Engineer: The site on this DUF2218 domain-containing protein from Pseudomonas is crowded with arginines, spread over loops and helices. Each has a positive tip on a long, flexible, partly greasy stalk, so an antibody Fv has to accommodate both charge and bulk.

The target sequence is: MQPSRYDAARSRIQAALAPLECHFTNRDSRGTFAFKAIDPQGVIHFESGRIRTAIYCNPTSLHHLLVAARKKLLAQNIELESWDERLTLEMIGQWEKAAKRTRR

The starting Fv is: VH: EVQLVQSGAEVKKPGESLKISCKGSGYTFTFFLIGWVRQMPGKGLEWMGIIFPDDSDTRYSPSFQGQVTISADKSITTAYLQWSSLKASDTAMYYCARFEDPEGFDYWGQGTLVTVSS VL: DIVMTQTPLSSPVTLGQPASISCRSSQSLLDSDGYTFLSWLQQRPGQPPRLLIYDATYRFSGVPDRFSGSGAGTDFTLKISRVEAEDVGVYYCMQYLQDPLTFGGGTKVEIK

Here is the predicted structure of the unmutated complex.
């Protein structure tokens, strides 16, 4: 059983912003959710706003969102764990292109 | 080109079951939600519910909760609207529509006319 | 539930003249991110609805510029600057801020 894109997106968000704890809203009727990243003292360091399905279901779009979030946090001197999704995203992109070609 | 193609018109009797379909094409089906909208003869539009086909997360209007089932099969890019026991008052046109924030219902199917009469 | 009230119920217009349709919501459609979750749909006779305007003021792709949306908060207007024969039909406003998603009762535009 493969995880949904929604489940995968939340896992990716949590991994990208570790060691901050990410707290997610429930999805609304528009399919969107939001999150905030919180340190162990309960201080909120990042709030995402609503993330629409076209963003979090697209691996590349979500990656760019997470890169921007990390840059913002690092500029505030928040320590984050190492994170690199570049090779995985390249492979996902190649698989998506191959899948479209084989459907011909 | 984004297209939503619905199954053909149905003529049914009260008490019969029915499942109508909405097939999406021209876009990544699992990136968007699909809503169902009823239009009774000569009346306005009523939102019935919405599904996210990737994980089948489904929400119903309170007026339709328990009255219909919304489902999807993402492997064939198709959403469904289903009754277990039709009533004469279910006679209406039923539309599916793709939903995207921030645009709302941006592309619509052609409609499926359901006629329920004894 | 957010109640959507449209006026008028019917708008007979002369070809080439403007038409104006009003929609009022029972509560603000503005969200905390600054988006207004109000759209306008057109339903030509015998056809499915078609998106015209979203976010209260933005034309959807392929919609002629004679259609414009305005308003904020709870009061919204769709204007057709010069009505053409193909504009005959019923126009609906719809809110998509919160469940249940709700439509206005519709406004019929017809040529007199």
């Amino acid at each position: 059983m493969q995880p949904s894109r929604y489940d995968a997106a939340r896992s990716r968000i949590q991994a990208a912003l570790a060691p901050l704890e990410c707290h997610f809203t429930n999805r609304d009727s528009r399919g969107t959710f939001a999150f905030k990243a919180i340190d162990p003292q309960g201080v909120i360091h990042f709030e995402s706003g609503r993330i629409r399905t076209a963003i979090y279901c697209n691996p590349t779009s979500l990656h760019h969102l997470l890169v921007a979030a990390r840059k913002k946090l690092l500029a505030q001197n928040i320590e984050l764990e190492s994170w690199d999704e570049r090779l995985t995203l390249e492979m996902i992109g190649q698989w998506e292109k191959a899948a479209k070609r084989t459907r011909r | 080109e984004v297209q939503l193609v619905q199954s053909g018109a149905e003529v049914k009797k009260p008490g019969e079951s029915l499942k109508i379909s909405c097939k999406g094409s021209g876009y990544t089906f699992t990136f968007f939600l699909i809503g169902w909208v009823r239009q009774m003869p000569g009346k306005g539009l009523e939102w019935m519910g919405i599904i996210f086909p990737d994980d089948s997360d489904t929400r119903y209007s309170p007026s339709f909760q328990g009255q219909v089932t919304i489902s999807a099969d993402k492997s064939i890019t198709t959403a469904y609207l289903q009754w277990s026991s039709l009533k004469a008052s279910d006679t209406a046109m039923y539309y599916c529509a793709r939903f995207e924030d921030p645009e709302g219902f941006d592309y619509w199917g052609q409609g499926t006319l359901v006629t329920v009469s004894s | 539930d957010i109640v959507m009230t449209q006026t008028p119920l019917s708008s007979p217009v002369t070809l080439g003249q403007p038409a104006s349709i009003s929609c009022r919501s029972s509560q603000s459609l503005l969200d905390s991110d600054g988006y207004t979750f109000l759209s306008w749909l057109q339903q030509r006779p015998g056809q499915p609805p078609r998106l015209l305007i979203y976010d209260a003021t933005y034309r959807f792709s392929g919609v002629p510029d004679r259609f414009s949306g305005s308003g904020a908060g709870t009061d919204f207007t769709l204007k057709i600057s010069r009505v053409e024969a193909e504009d005959v039909g019923v126009y609906y406003c719809m809110q998509y801020l919160q469940d249940p998603l709700t439509f206005g009762g519709g406004t019929k535009v017809e040529i007199k």

Analyst: Every structure and outcome here is computed by a predictive model, and none is confirmed by experiment. Binder residues are marked heavy or light, numbered sequentially along each chain rather than by an antibody scheme. Residues with no chain name belong to the target. The reference is the best design so far, and each mutant is built on it.

Engineer: What happens with light Leu97Gln and light Leu101Phe, both in CDR-L3?

Analyst: This mutant scores far above the start and becomes the reference. Light position 97 hydrogen bonds to Arg30 through its backbone with either side chain. Light Leu101 only grazes Ser29, whereas phenylalanine lies against Ser29 and Arg30. The broad ring plausibly covers that loop better, though this pair alone cannot assign the credit.

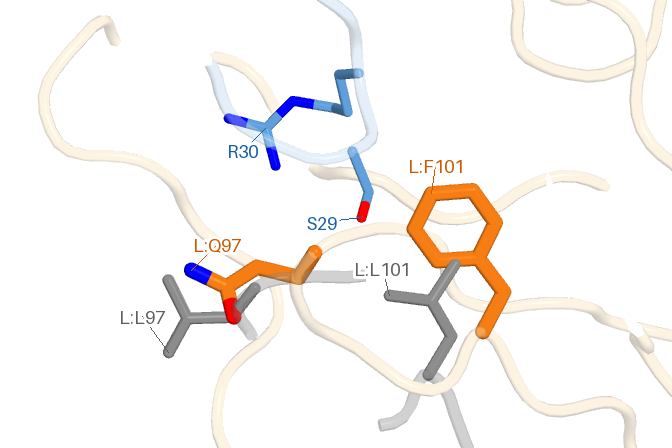
Light Leu97Gln and light Leu101Phe, with old side chains in gray, new ones in orange and target Ser29 and Arg30 in blue. The close-ups each come from a single predicted structure, whose polar contacts are dashed; the description keeps to bonds found in a majority of the models.

Engineer: How about heavy Asp101Glu in CDR-H3?

Analyst: It scores below the reference. Glutamate keeps the salt bridge to Arg30 and still rests against Arg30 and Arg52, but the contact with Thr32 goes. Since the charge is unchanged, the extra methylene probably makes for a poorer fit. The aspartate stays.

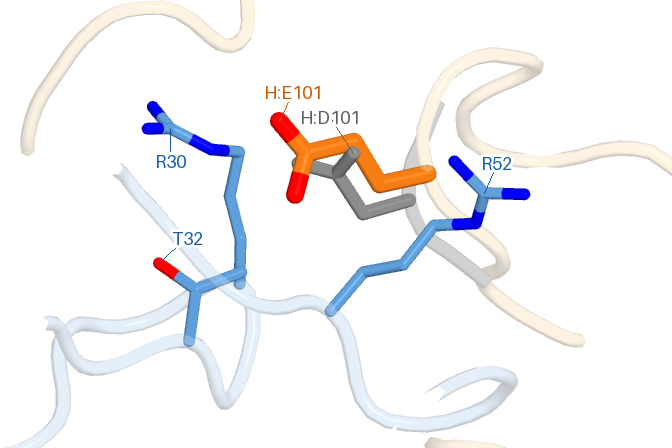
Heavy Asp101Glu with target Arg30, Thr32 and Arg52.

Engineer: And heavy Asp55Tyr, in CDR-H2?

Analyst: That falls far below the reference. The aspartate sits against Ser4 and forms a salt bridge with Arg27. The mutant has no reliably predicted binding arrangement, so the tyrosine's contacts are unknown. Lost charge, added bulk or both could be responsible.

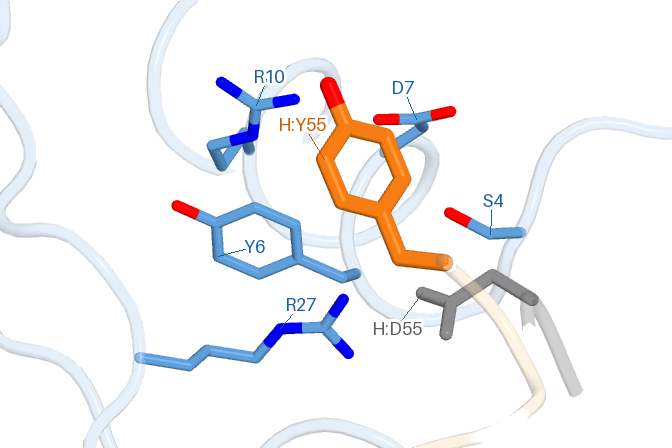
Heavy Asp55Tyr with target Ser4, Tyr6, Asp7, Arg10 and Arg27.

Engineer: Back in CDR-L3, what does light Asp99Ala do together with light Phe101Leu?

Analyst: The pair scores below the reference and is set aside. Light position 99 gives up its hydrogen bond to Ser29, and leucine makes no lasting contact where the ring covered Ser29 and Arg30. The binder shifts, bringing heavy Asp101 and light Asp31 into salt bridges with Arg50, while heavy Asp101 stops packing against Arg30. On this evidence, either mutation could carry the cost.

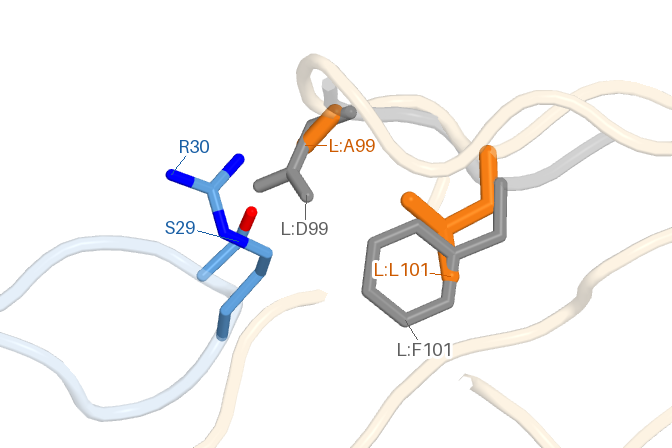
Light Asp99Ala and light Phe101Leu with target Ser29 and Arg30.

Engineer: What about heavy Asp55Ala?

Analyst: It scores far below the reference. Alanine only brushes Ser4 and Arg27, and new salt bridges to Arg50 elsewhere do not compensate. With a small and a large neutral replacement both faring badly, the likely common cause is the missing carboxylate beside Arg27.

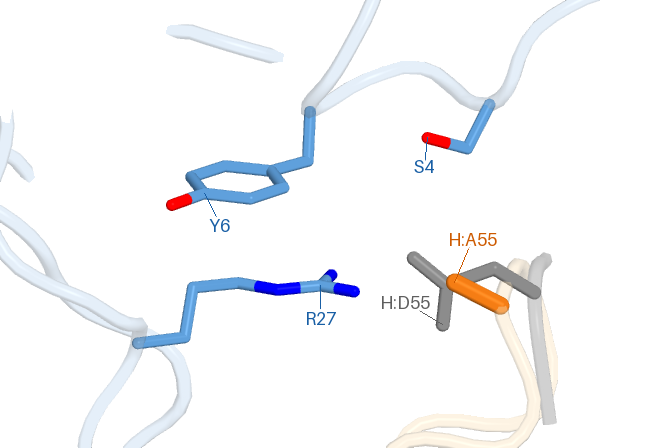
Heavy Asp55Ala with target Ser4, Tyr6 and Arg27.

Engineer: Where does heavy Glu103Leu, in CDR-H3, land?

Analyst: About level with the reference, which is retained. Neither side chain holds a steady contact with the target. The binder moves and heavy Phe31 meets Asn58, to no clear benefit. This acid seems to matter little, presumably because it has no partner.

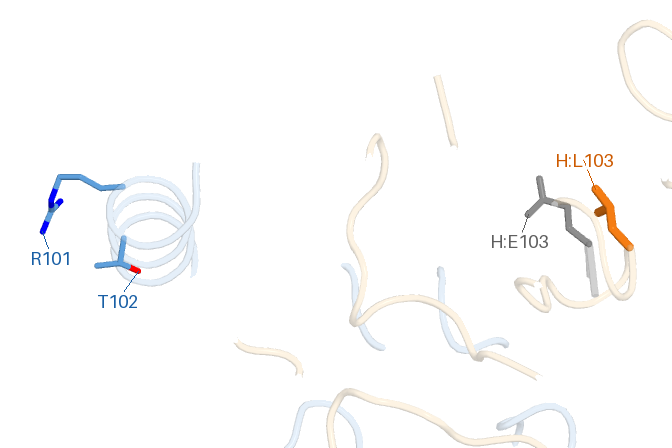
Heavy Glu103Leu with target Arg101 and Thr102.

Engineer: And light Asp99Ala by itself?

Analyst: It scores above the reference and takes its place. The hydrogen bond to Ser29 dwindles to a faint touch, but the binder resettles, with heavy Asp101 pairing with Arg50 and heavy Phe31 against Asn58. That arrangement may be worth more than the bond. The earlier double mutant differs from this one only by leucine at light position 101, so the comparison also supports phenylalanine there.

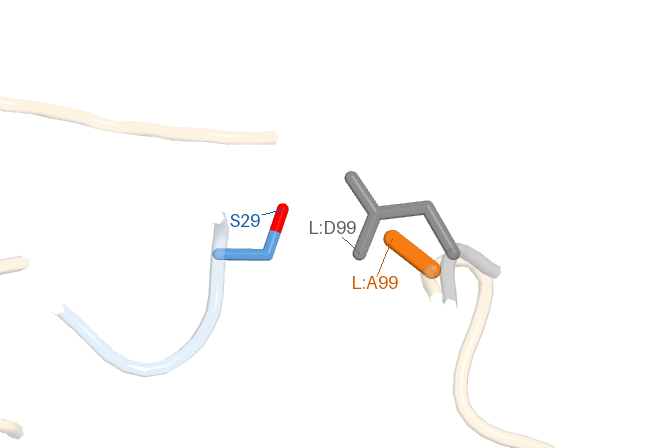
Light Asp99Ala with target Ser29.

Engineer: What comes of heavy Phe31Tyr in CDR-H1 with light Phe37Tyr in CDR-L1?

Analyst: The mutant roughly ties with the reference and is not kept. Heavy Tyr31 does what phenylalanine does, lying against Arg5, Cys57 and Asn58 while its backbone bonds to Thr53. Light Tyr37 stays on Arg30 but leaves Arg50. Neither added hydroxyl finds a hydrogen bond to the target, which may explain the tie.

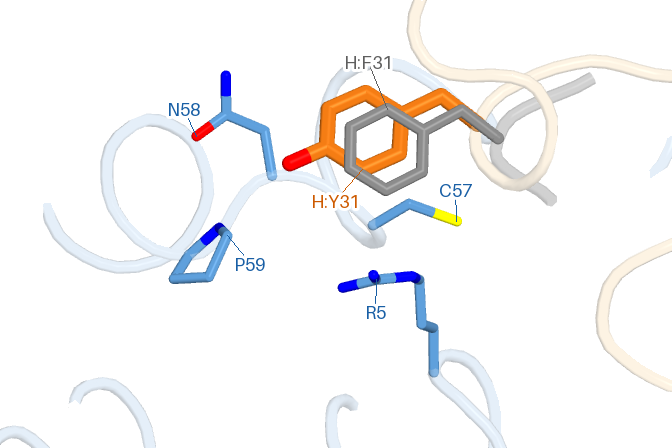
Heavy Phe31Tyr with target Arg5, Cys57, Asn58 and Pro59.

Engineer: Take heavy Leu33Asn, in CDR-H1, with light Ala99Lys.

Analyst: That scores far below the reference. Heavy Leu33 normally nestles against Arg30, Gly31 and Thr53, and light Ala99 skims Ser29. The mutant cannot be placed on the target with confidence. Asparagine may spoil the nonpolar packing, and lysine adds positive charge near an already positive surface, but their effects cannot be separated.

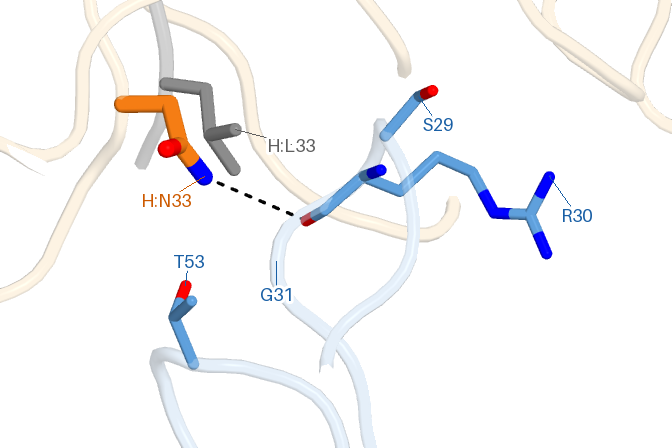
Heavy Leu33Asn with target Ser29, Arg30, Gly31 and Thr53.

Engineer: How do heavy Phe52Asn and heavy Asp57Ile fare in CDR-H2?

Analyst: They come out far below the reference. The mutations remove a ring that contacts Arg27, Thr53 and Cys57, along with an acid paired with Arg27. No dependable complex is predicted, so the new contacts are unknown, and either loss might account for the drop.

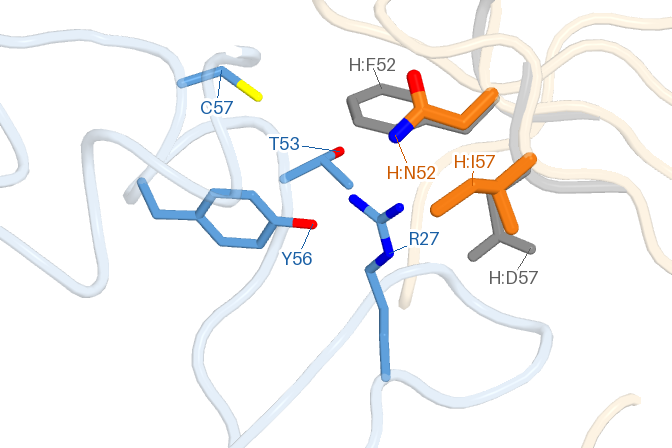
Heavy Phe52Asn and heavy Asp57Ile, laid onto the earlier design's pose, with target Arg27, Thr53, Tyr56 and Cys57.

Engineer: What about heavy Asp54Gly in CDR-H2 plus light Asp31Tyr in CDR-L1?

Analyst: This one scores below the reference. Heavy Asp54 holds Arg5 by a salt bridge and a hydrogen bond to its backbone, whereas glycine merely grazes Ser4. Light Tyr31 leans on Arg50 where the aspartate paired with its charge. Heavy Phe52 also slips from Thr53 and Cys57 toward Gly31. Each mutation deprives an arginine of an acid, which probably outweighs the new packing.

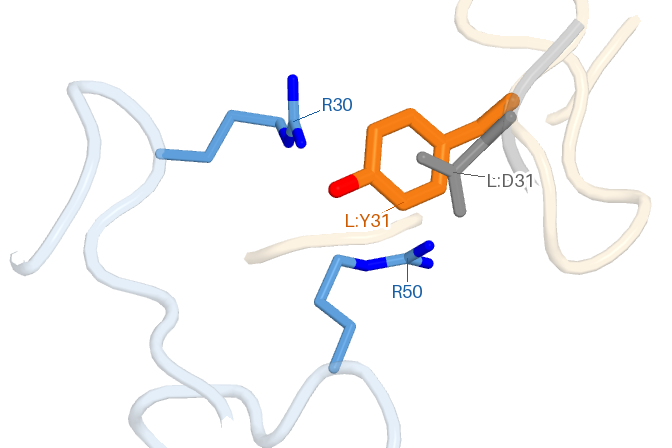
Light Asp31Tyr with target Arg30 and Arg50.

Engineer: And heavy Leu33Ser alone?

Analyst: It lands far below the reference. Serine keeps none of the leucine's contacts with Arg30, Gly31 and Thr53. The binder shifts, and heavy Phe52 comes away from Cys57. As a single mutation, it suggests that nonpolar bulk here helps seat the target loop, which also fits the mutant containing heavy Asn33.

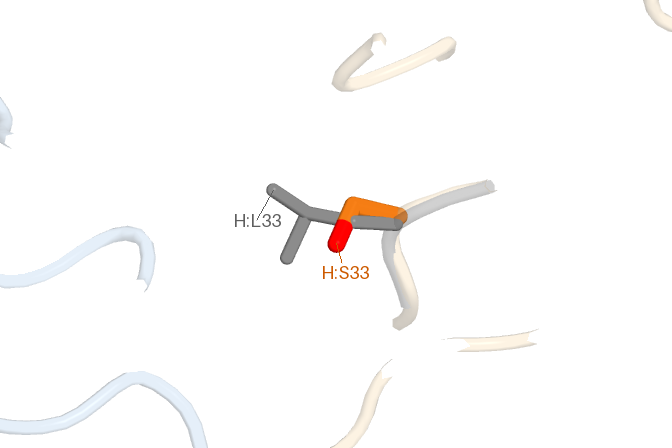
Heavy Leu33Ser, with the old binder laid onto the new pose and no target residue near enough to draw.

Engineer: What follows from heavy Glu100Trp in CDR-H3 with light Phe37Asp?

Analyst: The result is far below the reference. Tryptophan presses on Ala54, which glutamate hardly reaches, and light Asp37 trades ring contacts with Arg30 and Arg50 for salt bridges to Arg30 and Arg52. However, the binder moves, and heavy Phe31 and heavy Phe52 both lose Thr53. New charge pairs apparently cannot make up for the lost ring and altered seating, though neither mutation can be blamed alone.

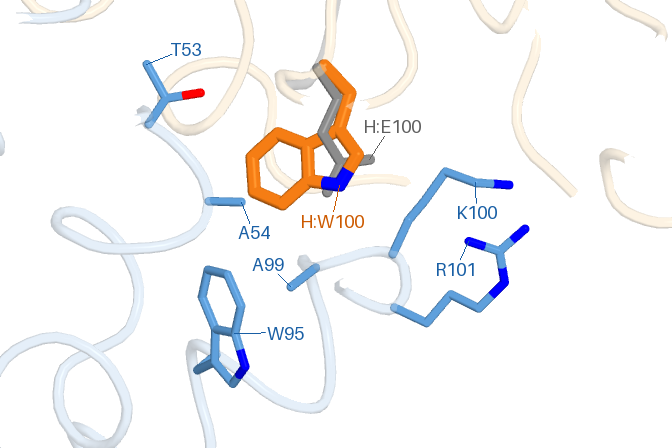
Heavy Glu100Trp, with the old binder laid onto the new pose, near target Thr53, Ala54, Trp95 and Arg101.

Engineer: How about heavy Phe52Glu with light Tyr35Glu, the latter in CDR-L1?

Analyst: Together they score below the reference. Heavy Glu52 pairs with Arg27, hydrogen bonds to Tyr56 and still touches Thr53, but lacks the ring's contact with Cys57. Light Glu35 scarcely reaches Arg50, which the tyrosine lies against. Aromatic surface seems more useful than extra charge at one or both positions.

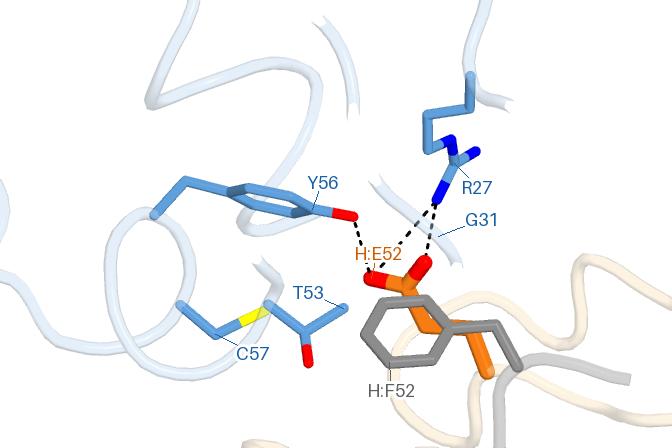
Heavy Phe52Glu with target Arg27, Gly31, Thr53, Tyr56 and Cys57.

Engineer: What does heavy Ile50Thr do in CDR-H2?

Analyst: It scores about the same as the reference, so isoleucine stays. A glancing contact with Ser29 disappears, as does some packing by neighboring residues. The position appears peripheral enough to tolerate a smaller, polar side chain.

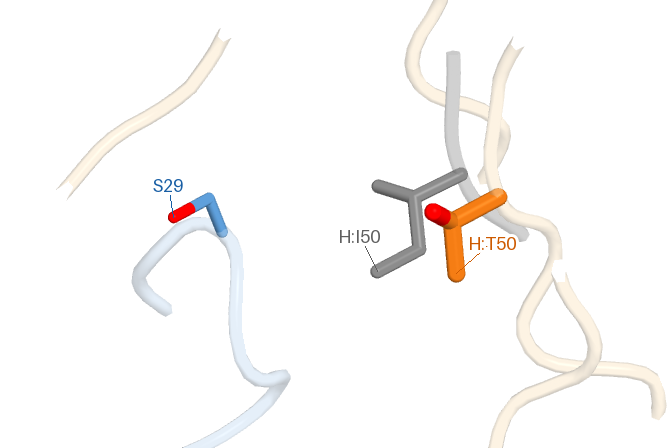
Heavy Ile50Thr with target Ser29.

Engineer: And heavy Arg59Asn in the same CDR?

Analyst: That scores below the reference. Heavy Arg59 sits close to the like charge of Arg27, yet hydrogen bonds to that residue's backbone. Asparagine keeps the Ser29 contact and removes the repulsion, but loses the bond, and heavy Phe52 leaves Arg27. The arginine's reach is probably worth its electrostatic cost.

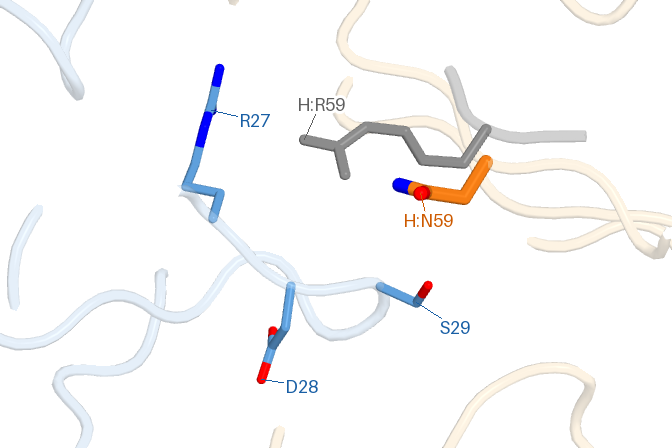
Heavy Arg59Asn with target Arg27, Asp28 and Ser29.

Engineer: What happens with heavy Phe31Asp and light Phe37Tyr?

Analyst: The mutant scores above the reference, and both mutations are carried forward. Heavy Asp31 gives up Thr53, Cys57 and Asn58, turns packing against Arg5 into a salt bridge, and touches Arg101. Light Tyr37 keeps its ring on Arg30, leaves Arg50 and hydrogen bonds to Arg52. Heavy Trp47 and heavy Ile50 also settle against Ser29. The same light tyrosine gives only a tie alongside heavy Tyr31, which points to the aspartate, although the gain may need both mutations.

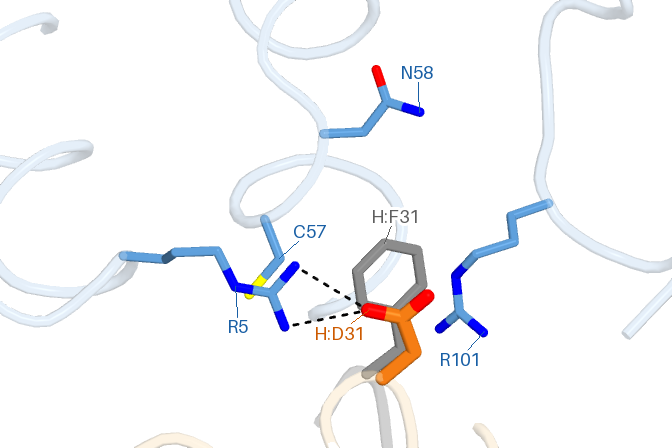
Heavy Phe31Asp with target Arg5, Cys57, Asn58 and Arg101.

Engineer: And heavy Phe52Tyr with light Tyr37Ser?

Analyst: They score far below the new reference. Heavy Tyr52 keeps Cys57 but exchanges Thr53 for Arg27. Light Ser37 hydrogen bonds to Arg30, giving up both the ring packing there and the bond to Arg52. Heavy Asp54 also loses its salt bridge with Arg5. Both mutants lacking a ring at light position 37 fare badly, which suggests it matters, but each carries another mutation.

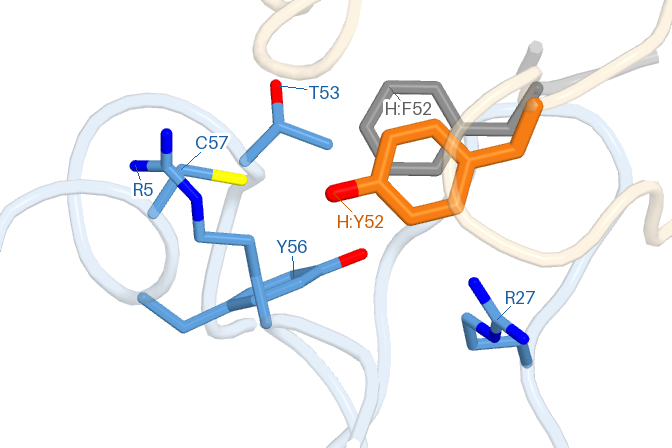
Heavy Phe52Tyr with target Arg5, Arg27, Thr53, Tyr56 and Cys57.

Engineer: Which design stands highest overall?

Analyst: The one combining heavy Phe31Asp with light Phe37Tyr, light Leu97Gln, light Asp99Ala and light Leu101Phe. It scores far above the start, and its interface is predicted with confidence.

Its sequence is: VH: EVQLVQSGAEVKKPGESLKISCKGSGYTFTDFLIGWVRQMPGKGLEWMGIIFPDDSDTRYSPSFQGQVTISADKSITTAYLQWSSLKASDTAMYYCARFEDPEGFDYWGQGTLVTVSS VL: DIVMTQTPLSSPVTLGQPASISCRSSQSLLDSDGYTYLSWLQQRPGQPPRLLIYDATYRFSGVPDRFSGSGAGTDFTLKISRVEAEDVGVYYCMQYQQAPFTFGGGTKVEIK

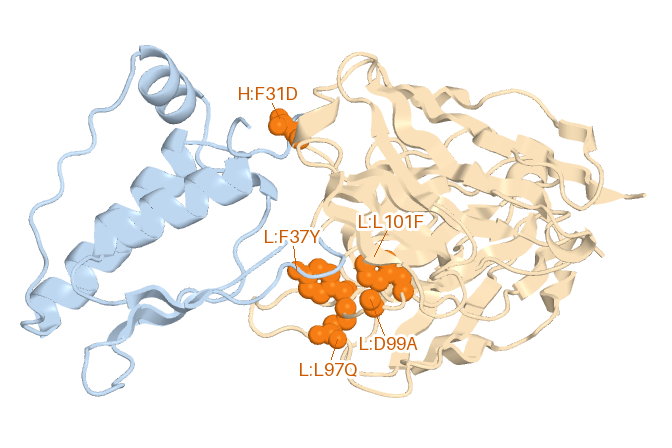
The whole final complex, with the target in pale blue, the binder in pale orange and side chains that differ from the start as orange spheres.

Engineer: So what does this target want from a binder?

Analyst: The predictions favor acids placed precisely at the arginine tips. Heavy Asp55 and heavy Asp57 meet Arg27, heavy Asp31 and heavy Asp54 meet Arg5, and heavy Asp101 spans Arg30 and Arg52, supported by light Asp31 and light Asp33. The cleanest evidence is for the charge at heavy position 55 and the shorter acid at heavy position 101.

They also favor nonpolar and aromatic surface between those charges: heavy Leu33 against Arg30, and light Phe101 over Ser29 and Arg30. Paired mutations suggest, less firmly, keeping a ring at light position 37 against Arg30 and heavy Phe52 against Thr53 and Cys57. Light position 99 does better with alanine than aspartate, and heavy position 59 with an arginine that reaches the Arg27 backbone than with asparagine.

The changes to avoid are neutralizing the acids paired with arginines, making heavy Leu33 small and polar, and trading rings for charge indiscriminately. An acid in place of a ring is favored at heavy position 31, where it meets Arg5, while mutants making that swap at heavy position 52 or light positions 35 and 37 score below their reference.